The binder covered a largely nonpolar surface on the gamma subunit of sarcosine oxidase from Azospirillum, formed by two helices, a short stretch of strand and neighbouring loops. It was a nanobody of 116 residues, and both chains are numbered sequentially here, without an antibody numbering scheme. All complexes were modelled, so every structure and binding outcome is a prediction rather than a measurement.

Target sequence: MPDDLTKAERPTPRSAFAEVAPRGLFERPGVVRLCDPGHRPKTLLRGRITSAWSAAAAGVLGVVPPEQPGVPAHSPVADILWLGPDEWLVLGTGPGSLAPILLRAGLAAAEVGDGLPDLELSGPRSRDVLAGGTALDLHPSAFPAGRATRTRLGRIGVLLQRVEDGGDGPVFHLHVERPWAGYLWSWLADAALDHPSNNESFPR

Starting nanobody: QVQLQESGGGLVQAGGSLRLSCVASGRISDFDLMVWFRQAPGKERKFVAAINRTKTKYAESVKGRFTISRDNAKNTVHLQMNSLKPEDTAVYYCHSLDLKDAQQYWGKGTQVTVSS

A model of the two together, with the target as the first chain:
């Protein structure tokens, strides 16, 4: 009798934020918005840059991975965020994971999306909220759109990524190891409550 | 299974133009990325240009001179090469990615020679 593995229930991945943010949304108008953007594949890419390695990586990614800290590389299929020497986070533009094809190209790659969730922080006070927990210089000239940097926010290490601005100002993604996701969300929500909107003034 | 075939290479004087074509046995609209690479004699294969359905990317050395495009009706990807220089002399390879099946495909290459 064949085992019917196709009838096995395929559980939908539970949001890393479900316990602290069941709706995946926190808003304080005029200040910030926190959003759970949902699960997405993310590939951790490792390797020593050689001419052969770079050619193999570019064959999959459409661009040579960046060799130094700075503006991440962008291609028609991926954004490639430099994490440190010999290490990149690859964010595909489509729904499929790039990890299997990178592996077939002989590259050291691992799918990490489930273990490295992210949240979206946006709004006019986003930098003020972040500044309460990180020592990074968040001025737009020091941290332009497209930049990504490892930092600490409070006690937790994150990959802070700035993407293109939205209609309500700057937009950031914070990638964090799954066990700390709830803490990060709560920290940001609490920090957001400490900031007035632009039109608020001190009473009394 | 998927075969890529390049054509359009040849000998051209510096400053001239060539148009490379890559015909796929599968539908090119099904590929996530189509890429041109080149390999000069004695050198490693290097990225030239890439295209998906909506976006393109170019190596810095060819920006403004080369244009990648796709023609889904003819199942072909093109590389228009203008203002050619002797350093553009290489074998040009067509390459495609199918992320659904985790597959890469390579053509056999077409020679481009730019004389001074």
């Amino acid at each position: 009798m064949p085992d019917d593995l196709t009838k096995a229930e395929r559980p939908t991945p539970r949001s890393a934020f479900a316990e602290v943010a069941p709706r995946g949304l926190f808003e304080r108008p005029g200040v910030v918005r926190l959003c759970d953007p949902g699960h997405r594949p993310k590939t951790l890419l490792r390797g020593r840059i050689t001419s052969a390695w770079s050619a193999a990586a570019a064959g999959v990614l459409g661009v040579v991975p960046p060799e130094q800290p700075g503006v991440p590389a962008h291609s028609p299929v991926a954004d490639i965020l430099w994490l440190g020497p010999d290490e990149w986070l690859v964010l595909g533009t489509g729904p499929g994971s790039l990890a299997p094809i990178l592996l077939r190209a002989g590259l050291a790659a691992a799918e990490v999306g489930d273990g490295l969730p992210d949240l979206e922080l946006s709004g006019p006070r986003s930098r003020d909220v972040l500044a309460g927990g990180t020592a990074l210089d968040l001025h737009p000239s020091a941290f332009p759109a497209g930049r990504a940097t490892r930092t600490r926010l409070g006690r937790i290490g994150v990959l802070l990524q700035r993407v293109e601005d939205g209609g309500d100002g700057p937009v950031f993604h914070l990638h964090v190891e799954r066990p700390w996701a709830g803490y990060l969300w709560s920290w940001l929500a609490d920090a957001a409550l400490d900031h007035p909107s632009n039109n608020e003034s001190f009473p009394r | 299974q998927v075969q890529l075939q390049e054509s359009g290479g040849g000998l051209v004087q510096a400053g001239g133009s060539l148009r490379l074509s890559c015909v796929a046995s599968g539908r090119i609209s099904d590929f996530d990325l189509m890429v041109w690479f080149r390999q000069a004699p004695g050198k490693e294969r290097k990225f030239v240009a890439a295209i998906n359905r909506t976006k393109t990317k170019y190596a810095e050395s060819v920006k403004g001179r080369f244009t990648i495009s796709r023609d889904n009706a003819k199942n072909t990807v093109h590389l228009q090469m203008n203002s050619l220089k002797p350093e553009d002399t290489a074998v040009y390879y067509c390459h495609s990615l199918d992320l659904k099946d985790a597959q890469q495909y390579w053509g056999k290459g077409t020679q481009v020679t730019v004389s001074s």

At the start, the nanobody's framework lay against the target helix running through Gly59, CDR1 and CDR2 met the loops around Gly62 and Pro76, and CDR3 reached the helix bearing Ile101 and Arg104. Each step made replacements in the best design so far, called the parent.

## Step 1: K57T

K57T in CDR2 gave a better predicted binder and was kept. The lysine had rested on the target's Val63, whereas threonine lay against Pro76. Framework Phe37 gained the target's Ala55 and Ala58, and Phe47 took over Val63, although the binder's Ala102 left Pro100. The shorter side chain may have let the framework settle closer.

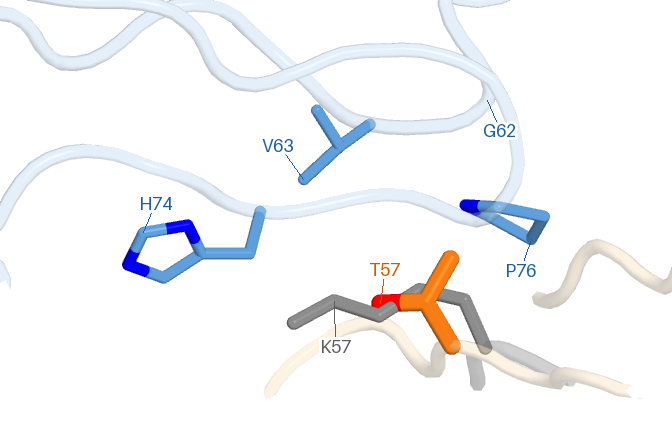
K57T near target Gly62, Val63, His74 and Pro76, with the old side chain gray, the new one orange and target residues blue. The close-ups each come from a single predicted structure, whose polar contacts are dashed; the discussion ignores those that don't recur across predictions.

## Step 2: K55R

With K55R, also in CDR2, predicted binding was about the same, and the parent stood. Arginine preserved the lysine's packing on the target's Pro76 and added a hydrogen bond to the Ser75 backbone, to no evident benefit.

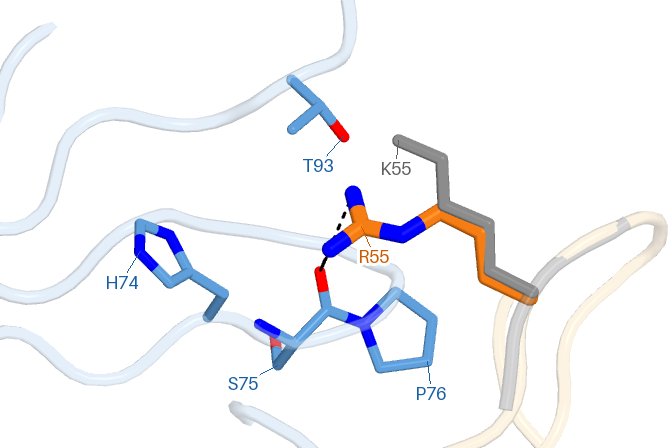
K55R beside target His74, Ser75, Pro76 and Thr93.

## Step 3: L97A

L97A in CDR3 produced a better predicted binder, which became the parent. Leucine had pressed against the target's Val60 and Ile101, while alanine only grazed Gly59 and Ile101. The binder's Ala102 regained Pro100, suggesting that less bulk helped the rest of the loop fit against the helix.

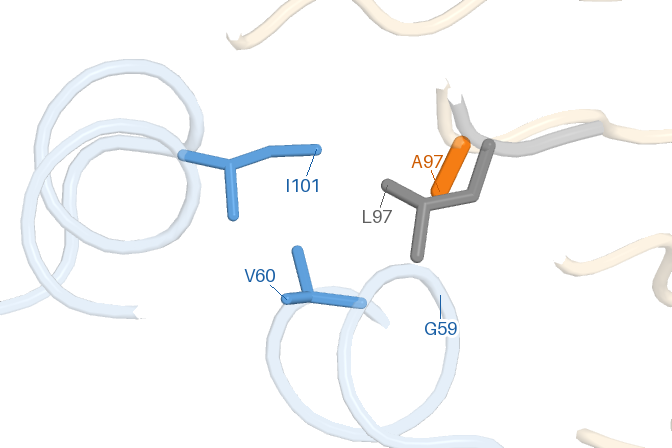
L97A with target Gly59, Val60 and Ile101.

## Step 4: T57H

T57H made a far poorer predicted binder and was dropped. In the parent, Thr57 hydrogen-bonded to the target's Gly62 backbone and nestled against Ser75 and Pro76. The variant adopted another pose, with histidine on the target's Arg28 and Leu193. A rigid ring probably could not fit a space that suited threonine and had tolerated flexible lysine.

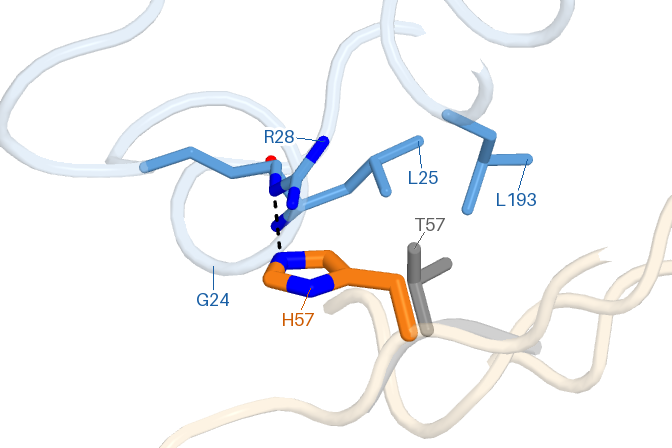
T57H near target Gly24, Leu25, Arg28 and Leu193, with the old binder laid onto the new pose.

## Step 5: D98E

D98E in CDR3 left predicted binding essentially unchanged and was not kept. Either acid merely brushed the target's Ile101, which offers no partner for a charge. The backbone of the binder's Ala102 lost its hydrogen bond to the target's Arg104 without apparent cost.

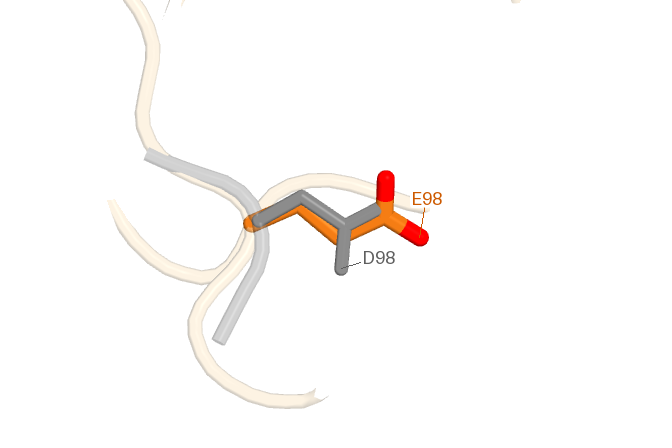
D98E, with no target residue close enough to be drawn.

## Step 6: Q103W

A poorer predicted binder came from Q103W in CDR3, so glutamine stayed. It had lightly touched the target's Ile101 and Arg104, whereas tryptophan lay against Arg104 alone. Aromatic rings often pair well with arginine, and these contacts do not explain the decline.

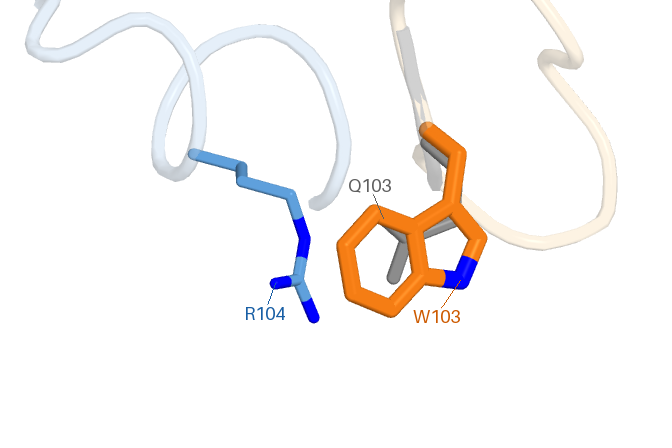
Q103W beside target Arg104.

## Step 7: L33W

L33W in CDR1 was a far poorer predicted binder and was discarded. Leucine had sat among the target's Gly62, Pro76 and Val77, but with tryptophan the nanobody could not be placed reliably. The indole was plausibly too large for the space between these loops.

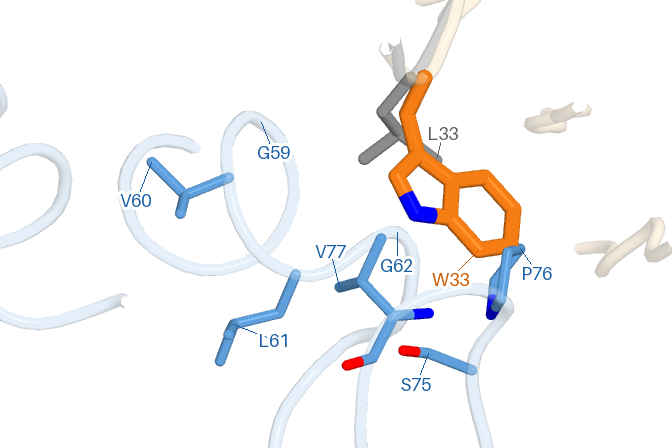
L33W among target Gly59 to Gly62 and Ser75 to Val77, with the variant laid onto the earlier pose.

## Step 8: L33F/L99I

The pair L33F/L99I also gave a far poorer predicted binder, leaving the parent in place. The two leucines had shared the target's Val77, with Leu33 also touching Gly62 and Pro76, and CDR3's Leu99 reaching Leu98 and Ile101. No dependable pose emerged. Either the ring or isoleucine's branch near the backbone could have spoiled this nonpolar cluster.

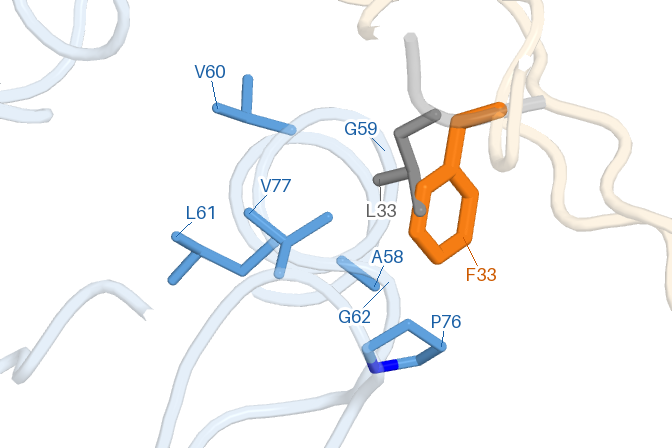
L33F with target Ala58 to Gly62, Pro76 and Val77.

## Step 9: K55G/Q104M

K55G/Q104M yielded a better predicted binder, and both replacements were carried forward. In CDR3, Gln104 had met only the target's Ile101, while methionine extended over Ile101, Arg104 and Ala105, a suitable surface for a flexible nonpolar chain.

In CDR2, glycine gave up most of the lysine's contact with the target's Pro76, and the hydrogen bond to that proline's backbone passed from the binder's Asn52 to Thr54. The binder's Leu33 also lost Pro76, and Phe37 lost Ala58. Neither replacement can take the credit alone.

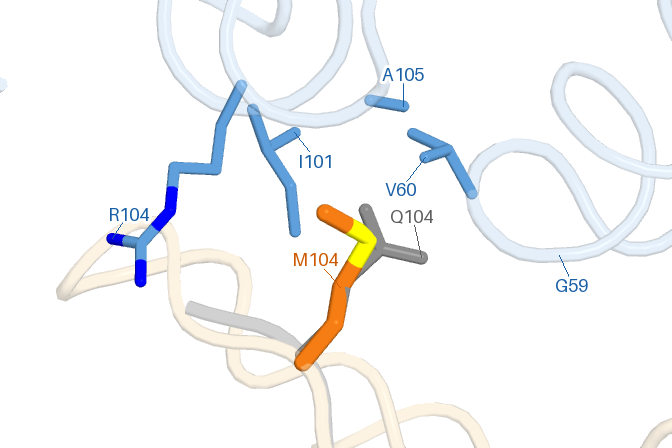
Q104M with target Gly59, Val60, Ile101, Arg104 and Ala105.

## Step 10: L33I/A50R

Combining L33I with A50R made a far poorer predicted binder, and neither was kept. Leu33 had touched the target's Gly62 and Val77, and CDR2's Ala50 had sat on Gly62. The variant's placement was uncertain. Arginine might have crowded that close approach, or isoleucine might have fitted badly.

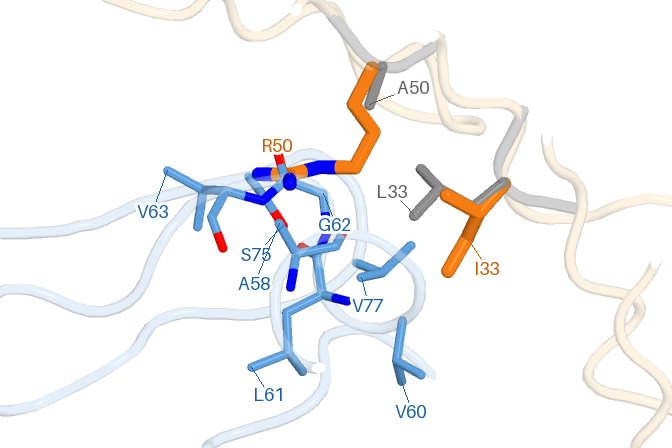
L33I/A50R near target Ala58, Val60 to Val63, Ser75 and Val77, with the variant laid onto the earlier pose.

## Step 11: Q103E

Q103E was neither a better nor a poorer predicted binder, and the parent remained. Glutamine's hydrogen bond to the target's Arg104 became a salt bridge. The cost of drawing water away from the charges may have offset their attraction.

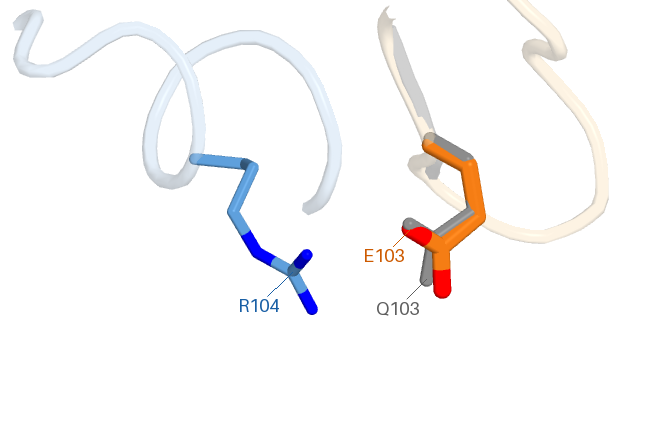
Q103E beside target Arg104.

## Step 12: K100E

Reversing a CDR3 charge with K100E made no real difference to predicted binding and was not adopted. Neither side chain held a lasting contact with the target.

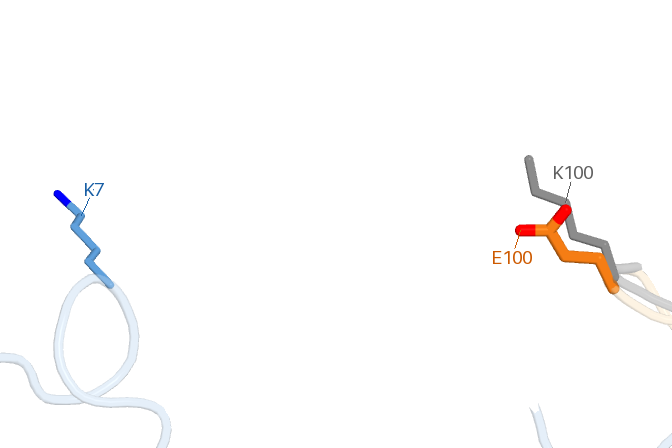
K100E with target Lys7.

## Step 13: N52D

N52D in CDR2 resulted in a poorer predicted binder and was set aside. Both side chains lay on the target's Pro76, and the binder's Phe37 even recovered Ala58. The packing does not account for the loss, but a negative charge may be unwelcome beside the proline's nonpolar ring and backbone carbonyl.

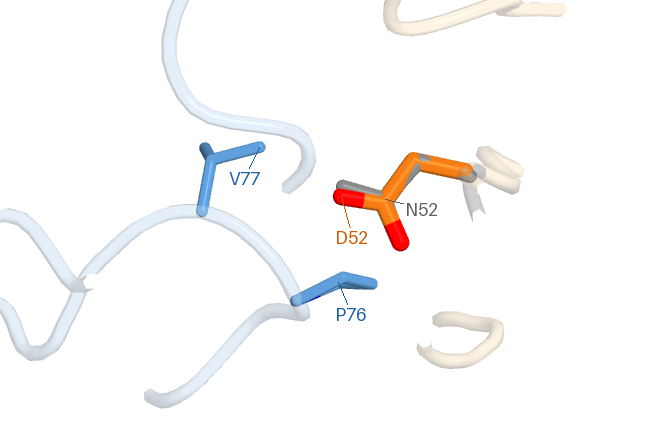
N52D near target Pro76 and Val77.

## Step 14: S29T

The prediction for S29T in CDR1 was about level with the parent, so serine stayed. Neither residue engaged the target consistently, leaving the added methyl group little to do.

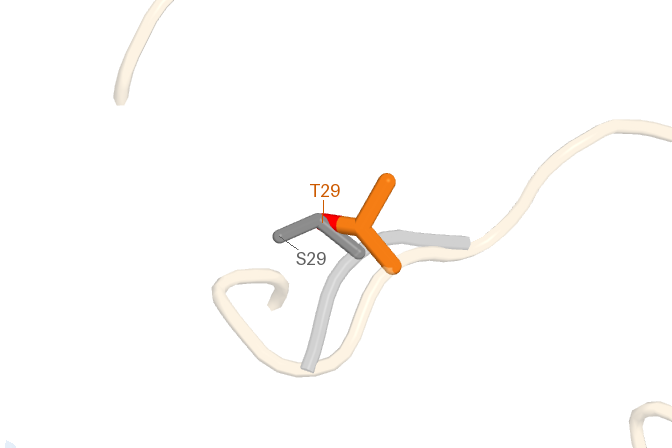
S29T, with no target residue near enough to be shown.

## Step 15: N52F/G55R

N52F/G55R was a comparable predicted binder and did not displace the parent. Phenylalanine extended the asparagine's contact with the target's Pro76 to Val77. Arginine lay on Pro76, which glycine had only skimmed, and took over Thr54's hydrogen bond to its backbone. The binder's Leu33 gained Val60 and Leu61, and Phe37 gained Ala58. The extra contacts brought no net benefit, though one replacement could have masked the other.

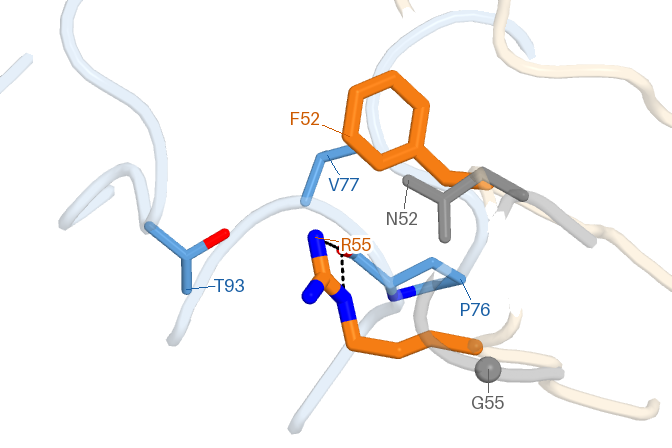
N52F/G55R with target Pro76, Val77 and Thr93.

## Step 16: G55A

G55A gave a poorer predicted binder, and glycine was retained. Alanine made fuller contact with the target's Pro76, while the hydrogen bond to that backbone shifted from the binder's Thr54 back to Asn52. Glycine may permit a more favorable CDR2 turn, with long side chains such as arginine able to compensate in ways a methyl group cannot.

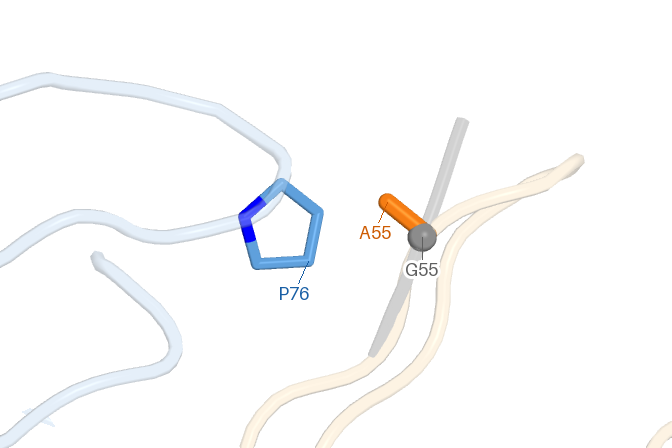
G55A beside target Pro76.

## The resulting design

The best design came from step 9 and carried K55G/K57T/L97A/Q104M. It was a far better predicted binder than the starting nanobody, with a confidently modelled interface.

Final nanobody: QVQLQESGGGLVQAGGSLRLSCVASGRISDFDLMVWFRQAPGKERKFVAAINRTGTTYAESVKGRFTISRDNAKNTVHLQMNSLKPEDTAVYYCHSADLKDAQMYWGKGTQVTVSS

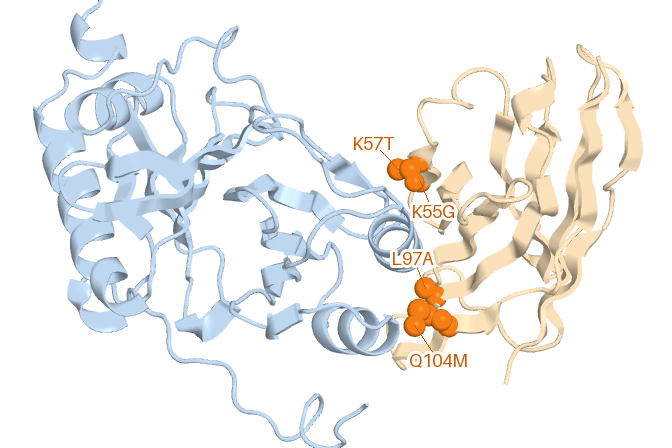
The final complex, with the target pale blue, the binder pale orange and side chains differing from the start as orange spheres.

## What this target wants

The predictions favor nonpolar packing supported by hydrogen bonds to the target's backbone. The binder's Val35, Phe37 and Phe47 covered the target from Ala55 to Val64, with Ala50 on Gly62, while Thr54, Thr57 and His95 bonded to the backbone of Pro76, Gly62 and Gly59, respectively. Of these binder positions, only 57 was varied alone, and it preferred compact threonine.

Leucine is the safest choice at binder positions 33 and 99, around the target's Val77, although 99 was never changed alone. The models also favor small alanine at 97, an uncharged residue at 52, and glycine at 55 paired with methionine at 104, the latter lying along the target's Ile101 helix.

They argue against rings at binder positions 33 and 57, tryptophan at 103, aspartate at 52 and alanine at 55. Arginine at 50 remains suspect, though untested alone. Replacements at 29, 98 and 100 offered no predicted gain, nor did a salt bridge to the target's Arg104. On this surface, side-chain fit appeared to matter more than added contacts or charge.